The target is a putative acetyltransferase from Hydrogenoanaerobacterium: MIRKISMLDIPRVMDIWLNATIQGHPFIPEDYWYNNYDTVKNVWIPSSDTYVDEREGKVLGFVSVLDNTLIGALFVDFEQQGIGIGTALINYIKNLYSPLTLEVYKENRNAVRFYRSCGFVIADEKKAEDNDHILYVMAWTKE

The starting binder is a nanobody (VHH): DVQLQASGGGSVQAGGSLRLSCVASQNTSTFKVIGWYRQVPGSQRERVALIVLSVIFYAGSVEGRFTISRDNAKNSIYLQMNNLKPEDSAVYYCRASSFPAYWGQGTQVTVSS

Computed backbone of the complex, before any changes:
């Protein structure tokens, strides 16, 4: 069941975020993510609309949308990937928002492939501000 | 914290042009979503134009006539409005977002037939 985040979900959402973002970004030192943990928890999550997929009492993934149009995060419990949780979350927010836009590292090939399968297109690319890695800007608009 | 000052509204005949400006109190390169909205009395604000990261979106009713742009050196966001129609008459608001979002105070656009 996909629902709005509650205060009780935050520790689990942060756990999913940290583990999944490290796994998806082996080309970035882990300390970068640890150093951003408090900002994600205390600034980014409260400033966004966040939805969780809860199944049998356990949150398995989440998606965060800033300003009704920017996907700030989409993460699935690493051990639950490949069973359609990411697709379910994307489809849920596609019914709520248009357009949707995001940044994803080019080297995160699984995430790029996932977003393309969800109908997103690469609209631009740029060098990340914090490192020399390339970011894709991907976008989707409801017809 | 962040203040947005909108200007450039006014009265114009149909077919005319106006350029709206919105000056931010901080560097606009830090905003991930910027846009212009408009509101007619008694209605909700409607989205007119957005820049999300580097991608530009327009409402169907203004596409081809309006152009959103930004000039980070001047901390400014613009809306060039061409071929204006009476139905474009509204208060126009700029909005900028990263964490959190901020609104400008609005500027009136009145298009007479």
């Amino acid at each position: 069941m996909i629902r709005k985040i509650s205060m009780l979900d935050i520790p689990r959402v942060m756990d999913i975020w940290l583990n999944a973002t490290i796994q998806g970004h082996p080309f970035i030192p882990e300390d970068y993510w640890y150093n951003n943990y408090d900002t994600v928890k205390n600034v980014w999550i409260p400033s966004s609309d966040t939805y969780v997929d809860e199944r049998e009492g356990k949150v398995l993934g989440f998606v965060s949308v800033l300003d009704n149009t920017l996907i700030g995060a989409l993460f699935v419990d690493f051990e639950q990937q490949g069973i359609g949780i990411g697709t379910a979350l994307i489809n849920y927010i596609k019914n709520l928002y248009s357009p949707l836009t995001l940044e994803v590292y080019k080297e995160n090939r699984n995430a790029v492939r996932f977003y393309r399968s969800c109908g997103f297109v690469i609209a631009d690319e740029k060098k990340a501000e914090d490192n020399d890695h390339i970011l894709y800007v991907m976008a989707w608009t409801k017809e | 914290d962040v203040q947005l000052q909108a200007s450039g509204g006014g009265s114009v005949q149909a077919g005319g042009s106006l350029r709206l400006s919105c000056v931010a109190s901080q560097n606009t390169s830090t905003f991930k979503v910027i846009g212009w909205y408009r509101q007619v009395p008694g209605s909700q604000r409607e989205r007119v134009a957005l820049i999300v990261l580097s991608v530009i979106f327009y409402a169907g009713s203004v596409e081809g006539r309006f152009t959103i742009s930004r000039d980070n050196a001047k901390n400014s966001i613009y809306l060039q409005m061409n071929n204006l129609k009476p139905e474009d008459s509204a208060v126009y608001y700029c909005r900028a977002s990263s964490f959190p979002a901020y609104w400008g105070q609005g500027t009136q656009v009145t298009v007479s037939s």

Residues are numbered sequentially along each chain, not by an antibody scheme. The target site comprises helical residues V43, W44 and S47, strand residues L66, T69, L70, T101 to E103, A123, D124, V137 and A139, and loop residues D67, N68, S98, P99 and T141. At the start, the binder's CDR1 lies against D67, T69 and L70, its CDR2 spreads over the strands, and its CDR3 reaches D67 and the helix.

All structures and outcomes here are model predictions, and none comes from an experiment. Each trial is compared with the parent, the best design up to that point.

What happens with V33I in CDR1 and F99H in CDR3? Predicted binding is stronger. The longer I33 stays against the target's T69 and L70 and trades contact with D67 for L66. H99 keeps the phenylalanine's contacts with the target's W44, S47 and L66, adds V43, and uses its polar ring to hydrogen bond with S47. Either substitution could account for the gain, and both pass into the new parent.

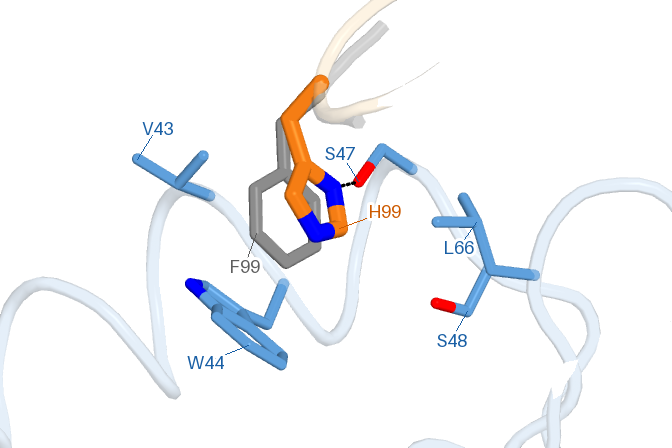
F99H is shown with target residues V43, W44, S47, S48 and L66, with the old side chain gray, the new one orange and the target's residues blue. Dashes in these pictures mark polar contacts in a single prediction; the text counts only contacts that most of the models share.

How does the design respond to R95E and S98A, both in CDR3? Computed binding goes down sharply. The binder's R95 forms a salt bridge with the target's D67, whereas E95 brings a like charge and finds no stable partner. The binder's S98 only grazes the target's L66, and alanine has no lasting contact. Nearby, binder residues 97 and 99 also lose some packing. The charge reversal is the likelier cause, though it is not tested alone.

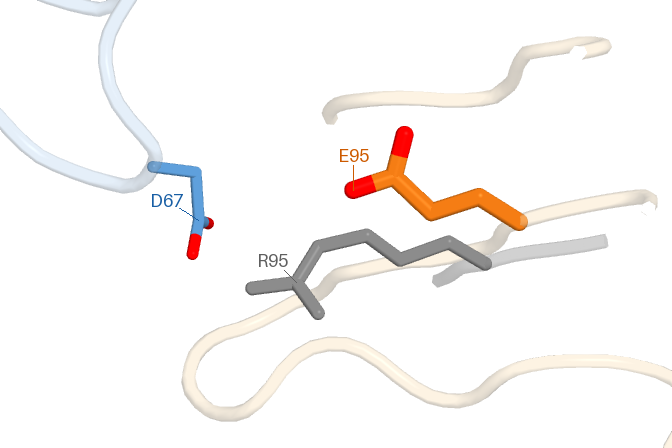
R95E is shown with the target's D67.

What do I56P in CDR2 and H99F in CDR3 do together? Predicted binding is reduced. F99 touches the target's L66 and L70 but leaves the helix, giving up the hydrogen bond to S47, and the binder's S97 lets go of the target's D67. Neither isoleucine nor proline at 56 holds a contact with the target, so any effect there is probably indirect, perhaps through proline's restricted backbone.

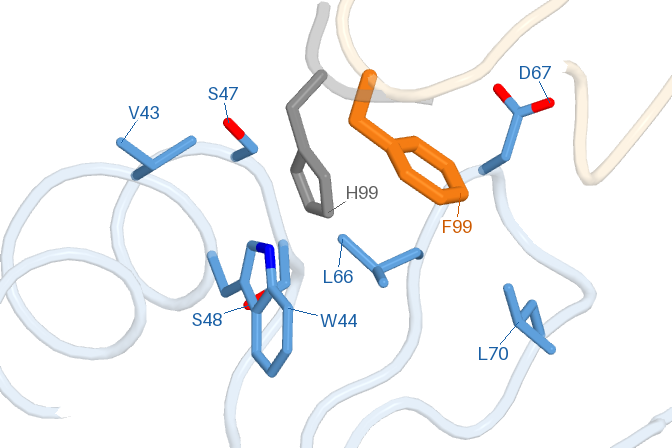
H99F is shown with target residues V43, W44, S47, S48, L66, D67 and L70.

And if H99F is paired with F57H in CDR2? The variant is inferior by the score. H57 rests on the target's P99 as the phenylalanine does, but offers that nonpolar ring a more polar partner. The binder's F99 stays with the target's W44, S47 and L66, without the V43 contact or the hydrogen bond. Either change could contribute.

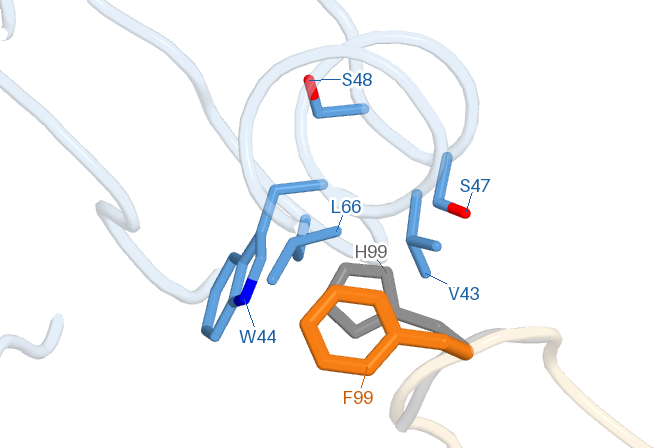
H99F appears beside the target's V43, W44, S47, S48 and L66.

What comes of L53F and S54Y, neighbors in CDR2? Predicted binding is far weaker, and the binder can no longer be placed reliably. In the parent, L53 nestles among the target's L70, L102, E103 and V137, while S54 hydrogen bonds to the target's D124. Two aromatic rings may be too bulky here, but without a trustworthy structure that remains an inference.

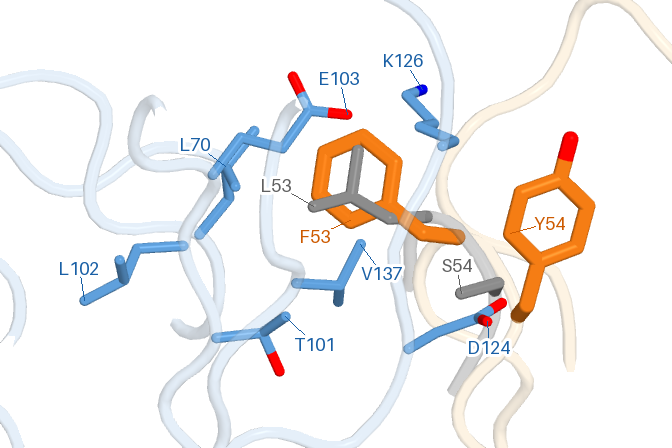
L53F and S54Y are shown with target residues L70, T101, L102, E103, D124, K126 and V137.

What is the effect of F57R in CDR2 with S97R in CDR3? Computed binding goes down a long way. R57 still touches the target's P99, now setting a charged side chain against a nonpolar one. R97 replaces serine's hydrogen bond to the target's D67 with a salt bridge, touches L66, and hydrogen bonds to S47. Meanwhile the binder's I33 loses the target's T69, and H99 loses packing against S47. The long arginine may disturb its neighbors, and its new polar contacts do not ensure a better prediction.

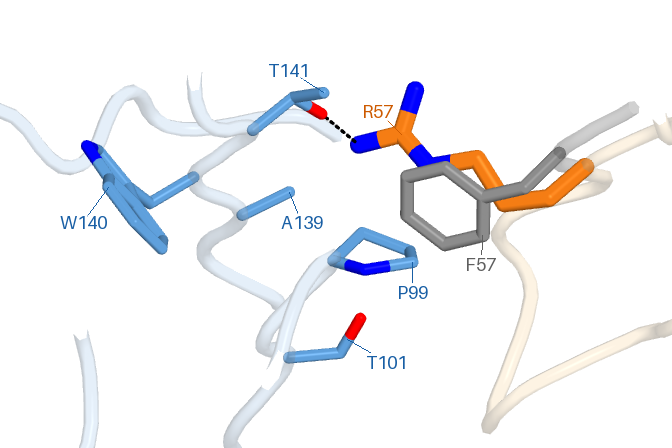
F57R is shown with target residues P99, T101, A139, W140 and T141.

How do K32L in CDR1 and S98L in CDR3 fare? Predicted binding is greatly reduced. L32 keeps lysine's contact with the target's L70 and adds W44, seemingly good company for a leucine. The binder's L98 loses serine's faint contact with the target's L66. These contacts do not explain so large a drop, although both variants that replace the binder's S98 fare badly, hinting at a role in shaping the loop.

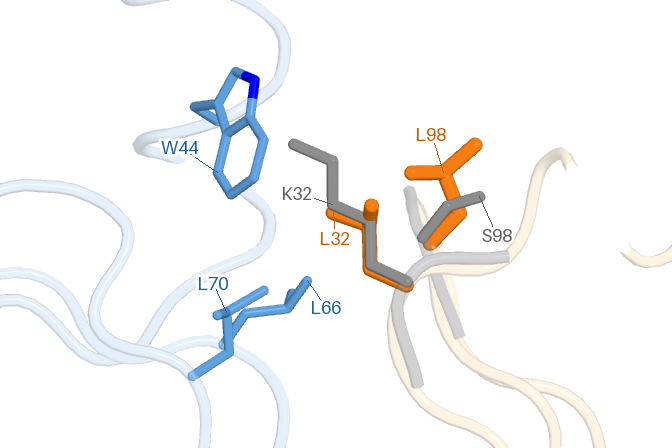
K32L and S98L are shown with the target's W44, L66 and L70.

What follows from K32F and I33H in CDR1? Predicted binding is weaker. F32 extends from the target's L70 to L66 and D67. H33 hydrogen bonds to the target's D67 and T69 but gives up isoleucine's contacts with L66 and L70, and the binder's V52 also loses L70. The new hydrogen bonds may be a poor exchange for that nonpolar packing, though F32 could share the blame.

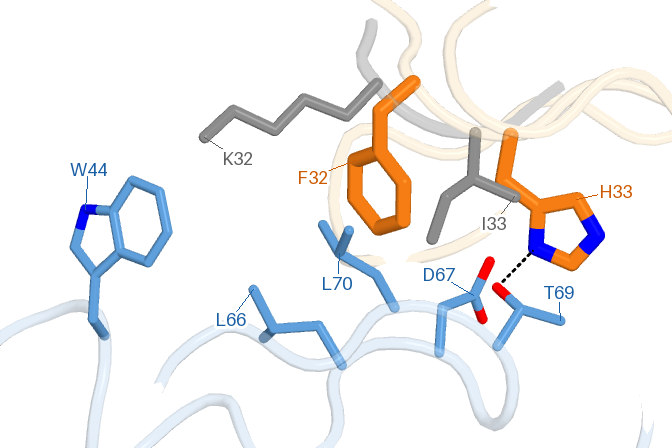
I33H and K32F are shown with target residues W44, L66, D67, T69 and L70.

What about S54Y with V55I in CDR2? The pair is far inferior by the score, and the model finds no dependable placement for the binder. In the parent, S54 bonds to the target's D124, and V55 only brushes T101, A123, V137 and A139. Both variants carrying Y54 lose a reliable structure, which suggests that tyrosine fits poorly beside D124, although each has a second enlarged side chain.

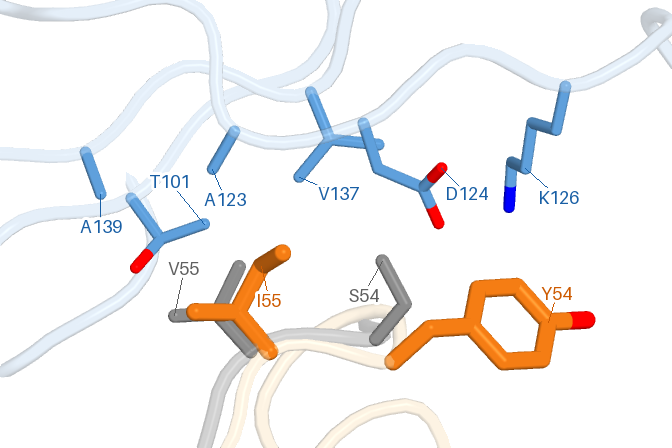
V55I and S54Y are shown with target residues T101, A123, D124, K126, V137 and A139.

Where do T28I in CDR1 and S97T in CDR3 lead? Computed binding goes up. Threonine keeps the hydroxyl that bonds to the target's D67 and adds a methyl group, and residue 97 now touches the target's L66 as well. The binder's I33 also gains contact with D67. Residue 28 has no persistent target contact before or after, so T97 offers the more direct explanation, without being isolated. Both substitutions are carried into the new parent.

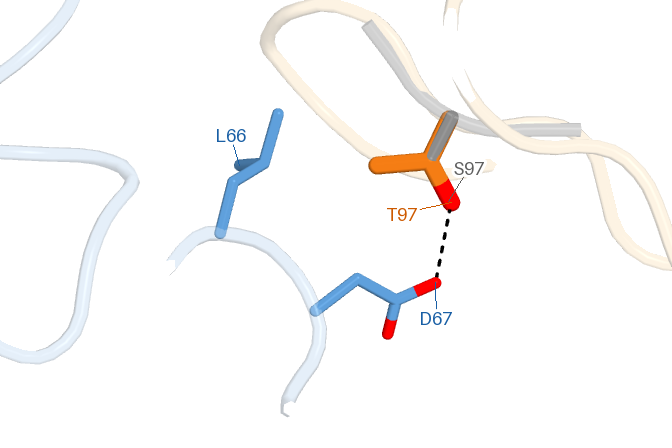
S97T is shown with the target's L66 and D67.

What happens with V55T in CDR2 and T97S in CDR3? Predicted binding is much weaker. In this parent V55 sits against the target's A123, whereas the similarly shaped but polar T55 only skims A123 and its neighbors. S97 retains the hydrogen bond to the target's D67 but loses packing against L66 and D67, and the binder's I33 slips off T69. Each substitution swaps out or removes a methyl group, so lost nonpolar contact is a plausible cause.

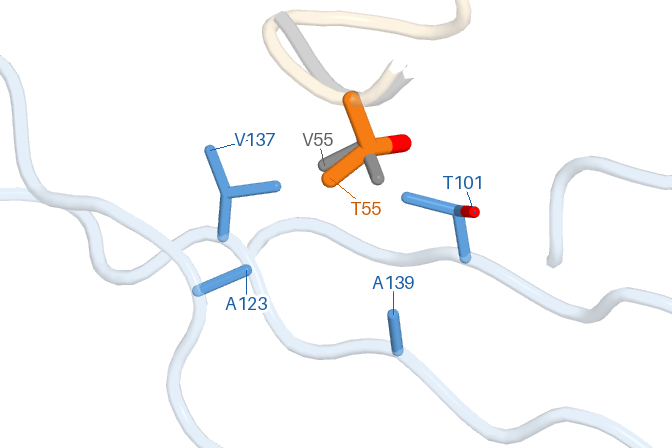
V55T is shown with target residues T101, A123, V137 and A139.

How does the binder take I33S in CDR1 with F57L in CDR2? Computed binding goes down steeply, and the binder shifts on the target. S33 offers only a hydrogen bond to the target's D67, where isoleucine spans L66, D67, T69 and L70. L57 moves from the target's P99 to T69. The binder's R47 and S54 lose their hydrogen bonds to the target's S98 backbone and D124, and new contacts, including a salt bridge from K32 to the target's E103, do not compensate. The larger side chains probably help hold the binder in position.

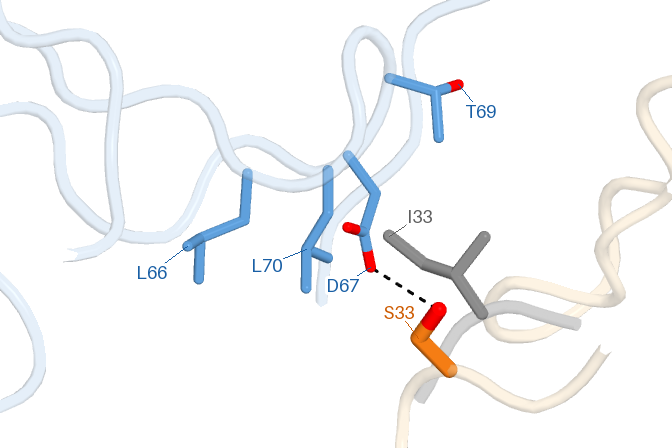
I33S is shown with target residues L66, D67, T69 and L70.

What is the result of T97S and H99F, both in CDR3? Predicted binding is reduced. S97 still bonds to the target's D67 but no longer reaches L66. F99 covers the same target residues as histidine, V43, W44, S47 and L66, yet cannot form the hydrogen bond to S47. Either loss could matter.

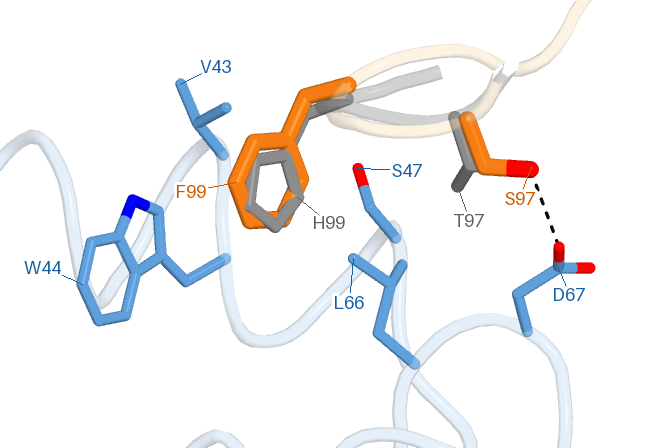
H99F and T97S are shown with target residues V43, W44, S47, L66 and D67.

What do K32R in CDR1 and L53A in CDR2 bring? The design is markedly inferior by the score. R32 keeps the target's L70 and gains a salt bridge with E103, but loses the W44 contact that lysine makes in this parent. A53 still touches the target's E103 and V137 but falls short of L70 and L102. The space left by leucine probably costs more than the salt bridge returns.

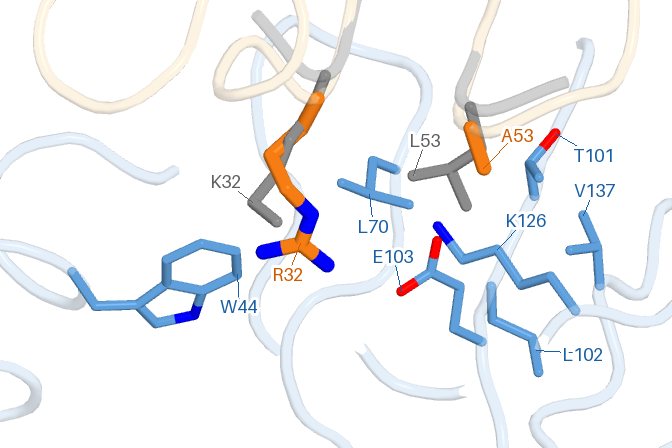
L53A and K32R are shown with target residues W44, L70, T101, L102, E103, K126 and V137.

How do I34L in CDR1 and H99F in CDR3 compare with the parent? Predicted binding is essentially unchanged, and the parent stays. Residue 34 has no regular target contact in either form. F99 keeps histidine's packing against the target's V43, W44, S47 and L66, without the hydrogen bond. Unless L34 hides a loss, that bond is worth little here, and the partners of H99F may explain the earlier declines.

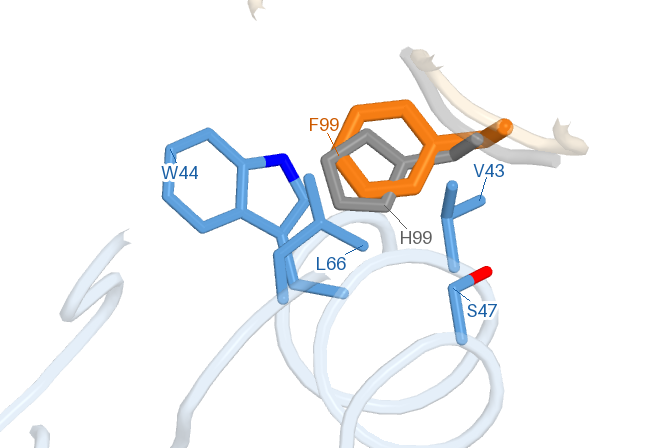
H99F is drawn with the target's V43, W44, S47 and L66.

What do I56P and H99F do in the parent that carries I28 and T97? Computed binding goes down. F99 again keeps its packing and lacks the hydrogen bond to the target's S47. P56 makes no lasting target contact, and the binder's F57 picks up the target's A139. Since H99F is tolerated alongside I34L, proline is the likelier culprit, perhaps by constraining CDR2, though the contacts show no clear cause.

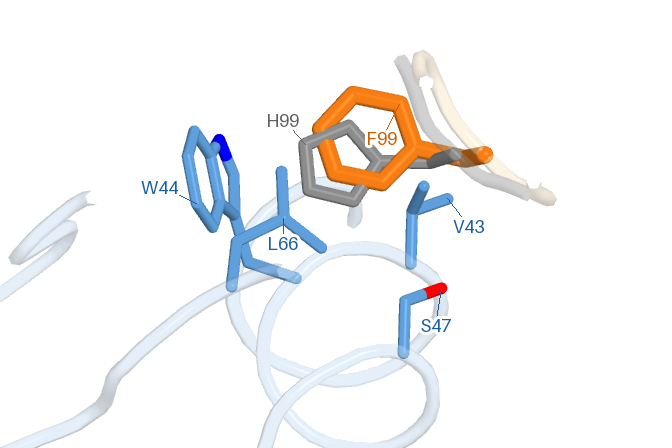
H99F is shown next to target residues V43, W44, S47 and L66.

The best design overall carries T28I, V33I, S97T and F99H, with stronger predicted binding than the start and a confidently modelled interface: DVQLQASGGGSVQAGGSLRLSCVASQNISTFKIIGWYRQVPGSQRERVALIVLSVIFYAGSVEGRFTISRDNAKNSIYLQMNNLKPEDSAVYYCRATSHPAYWGQGTQVTVSS

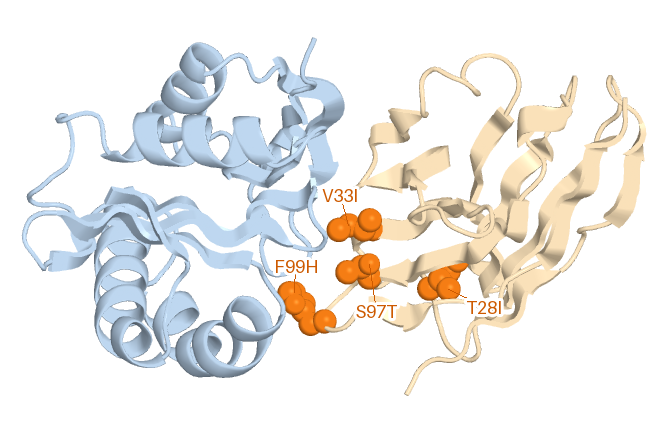
The whole final complex is shown with the target pale blue, the binder pale orange and the side chains that differ from the start as orange spheres.

So what does this target want from a binder? The predictions favor nonpolar coverage of the target's L66 and L70, with polar partners for the adjacent D67. On the binder, that means isoleucine at 33, arginine at 95 for the salt bridge, and threonine at 97 for both a hydrogen bond and packing. A ring at 99 covers the target's V43, W44 and S47, with histidine retained and phenylalanine tolerated in one pairing.

Along CDR2, the predictions favor V52 and L53 against the strands, a small hydrogen-bonding S54 beside the target's D124, nonpolar V55 at A123 and aromatic F57 on P99. The binder's K32 lies against the target's W44 and L70, and framework R47 bonds to the backbone of the target's S98.

Because substitutions come in pairs, the cautions are inferences. The predictions disfavor a negative charge at binder position 95, polar residues at 33 or 55, a much smaller or larger residue at 53, tyrosine at 54, proline at 56, and replacing F57 or the binder's S98. Above all, they disfavor giving up nonpolar packing in return for an extra hydrogen bond or salt bridge.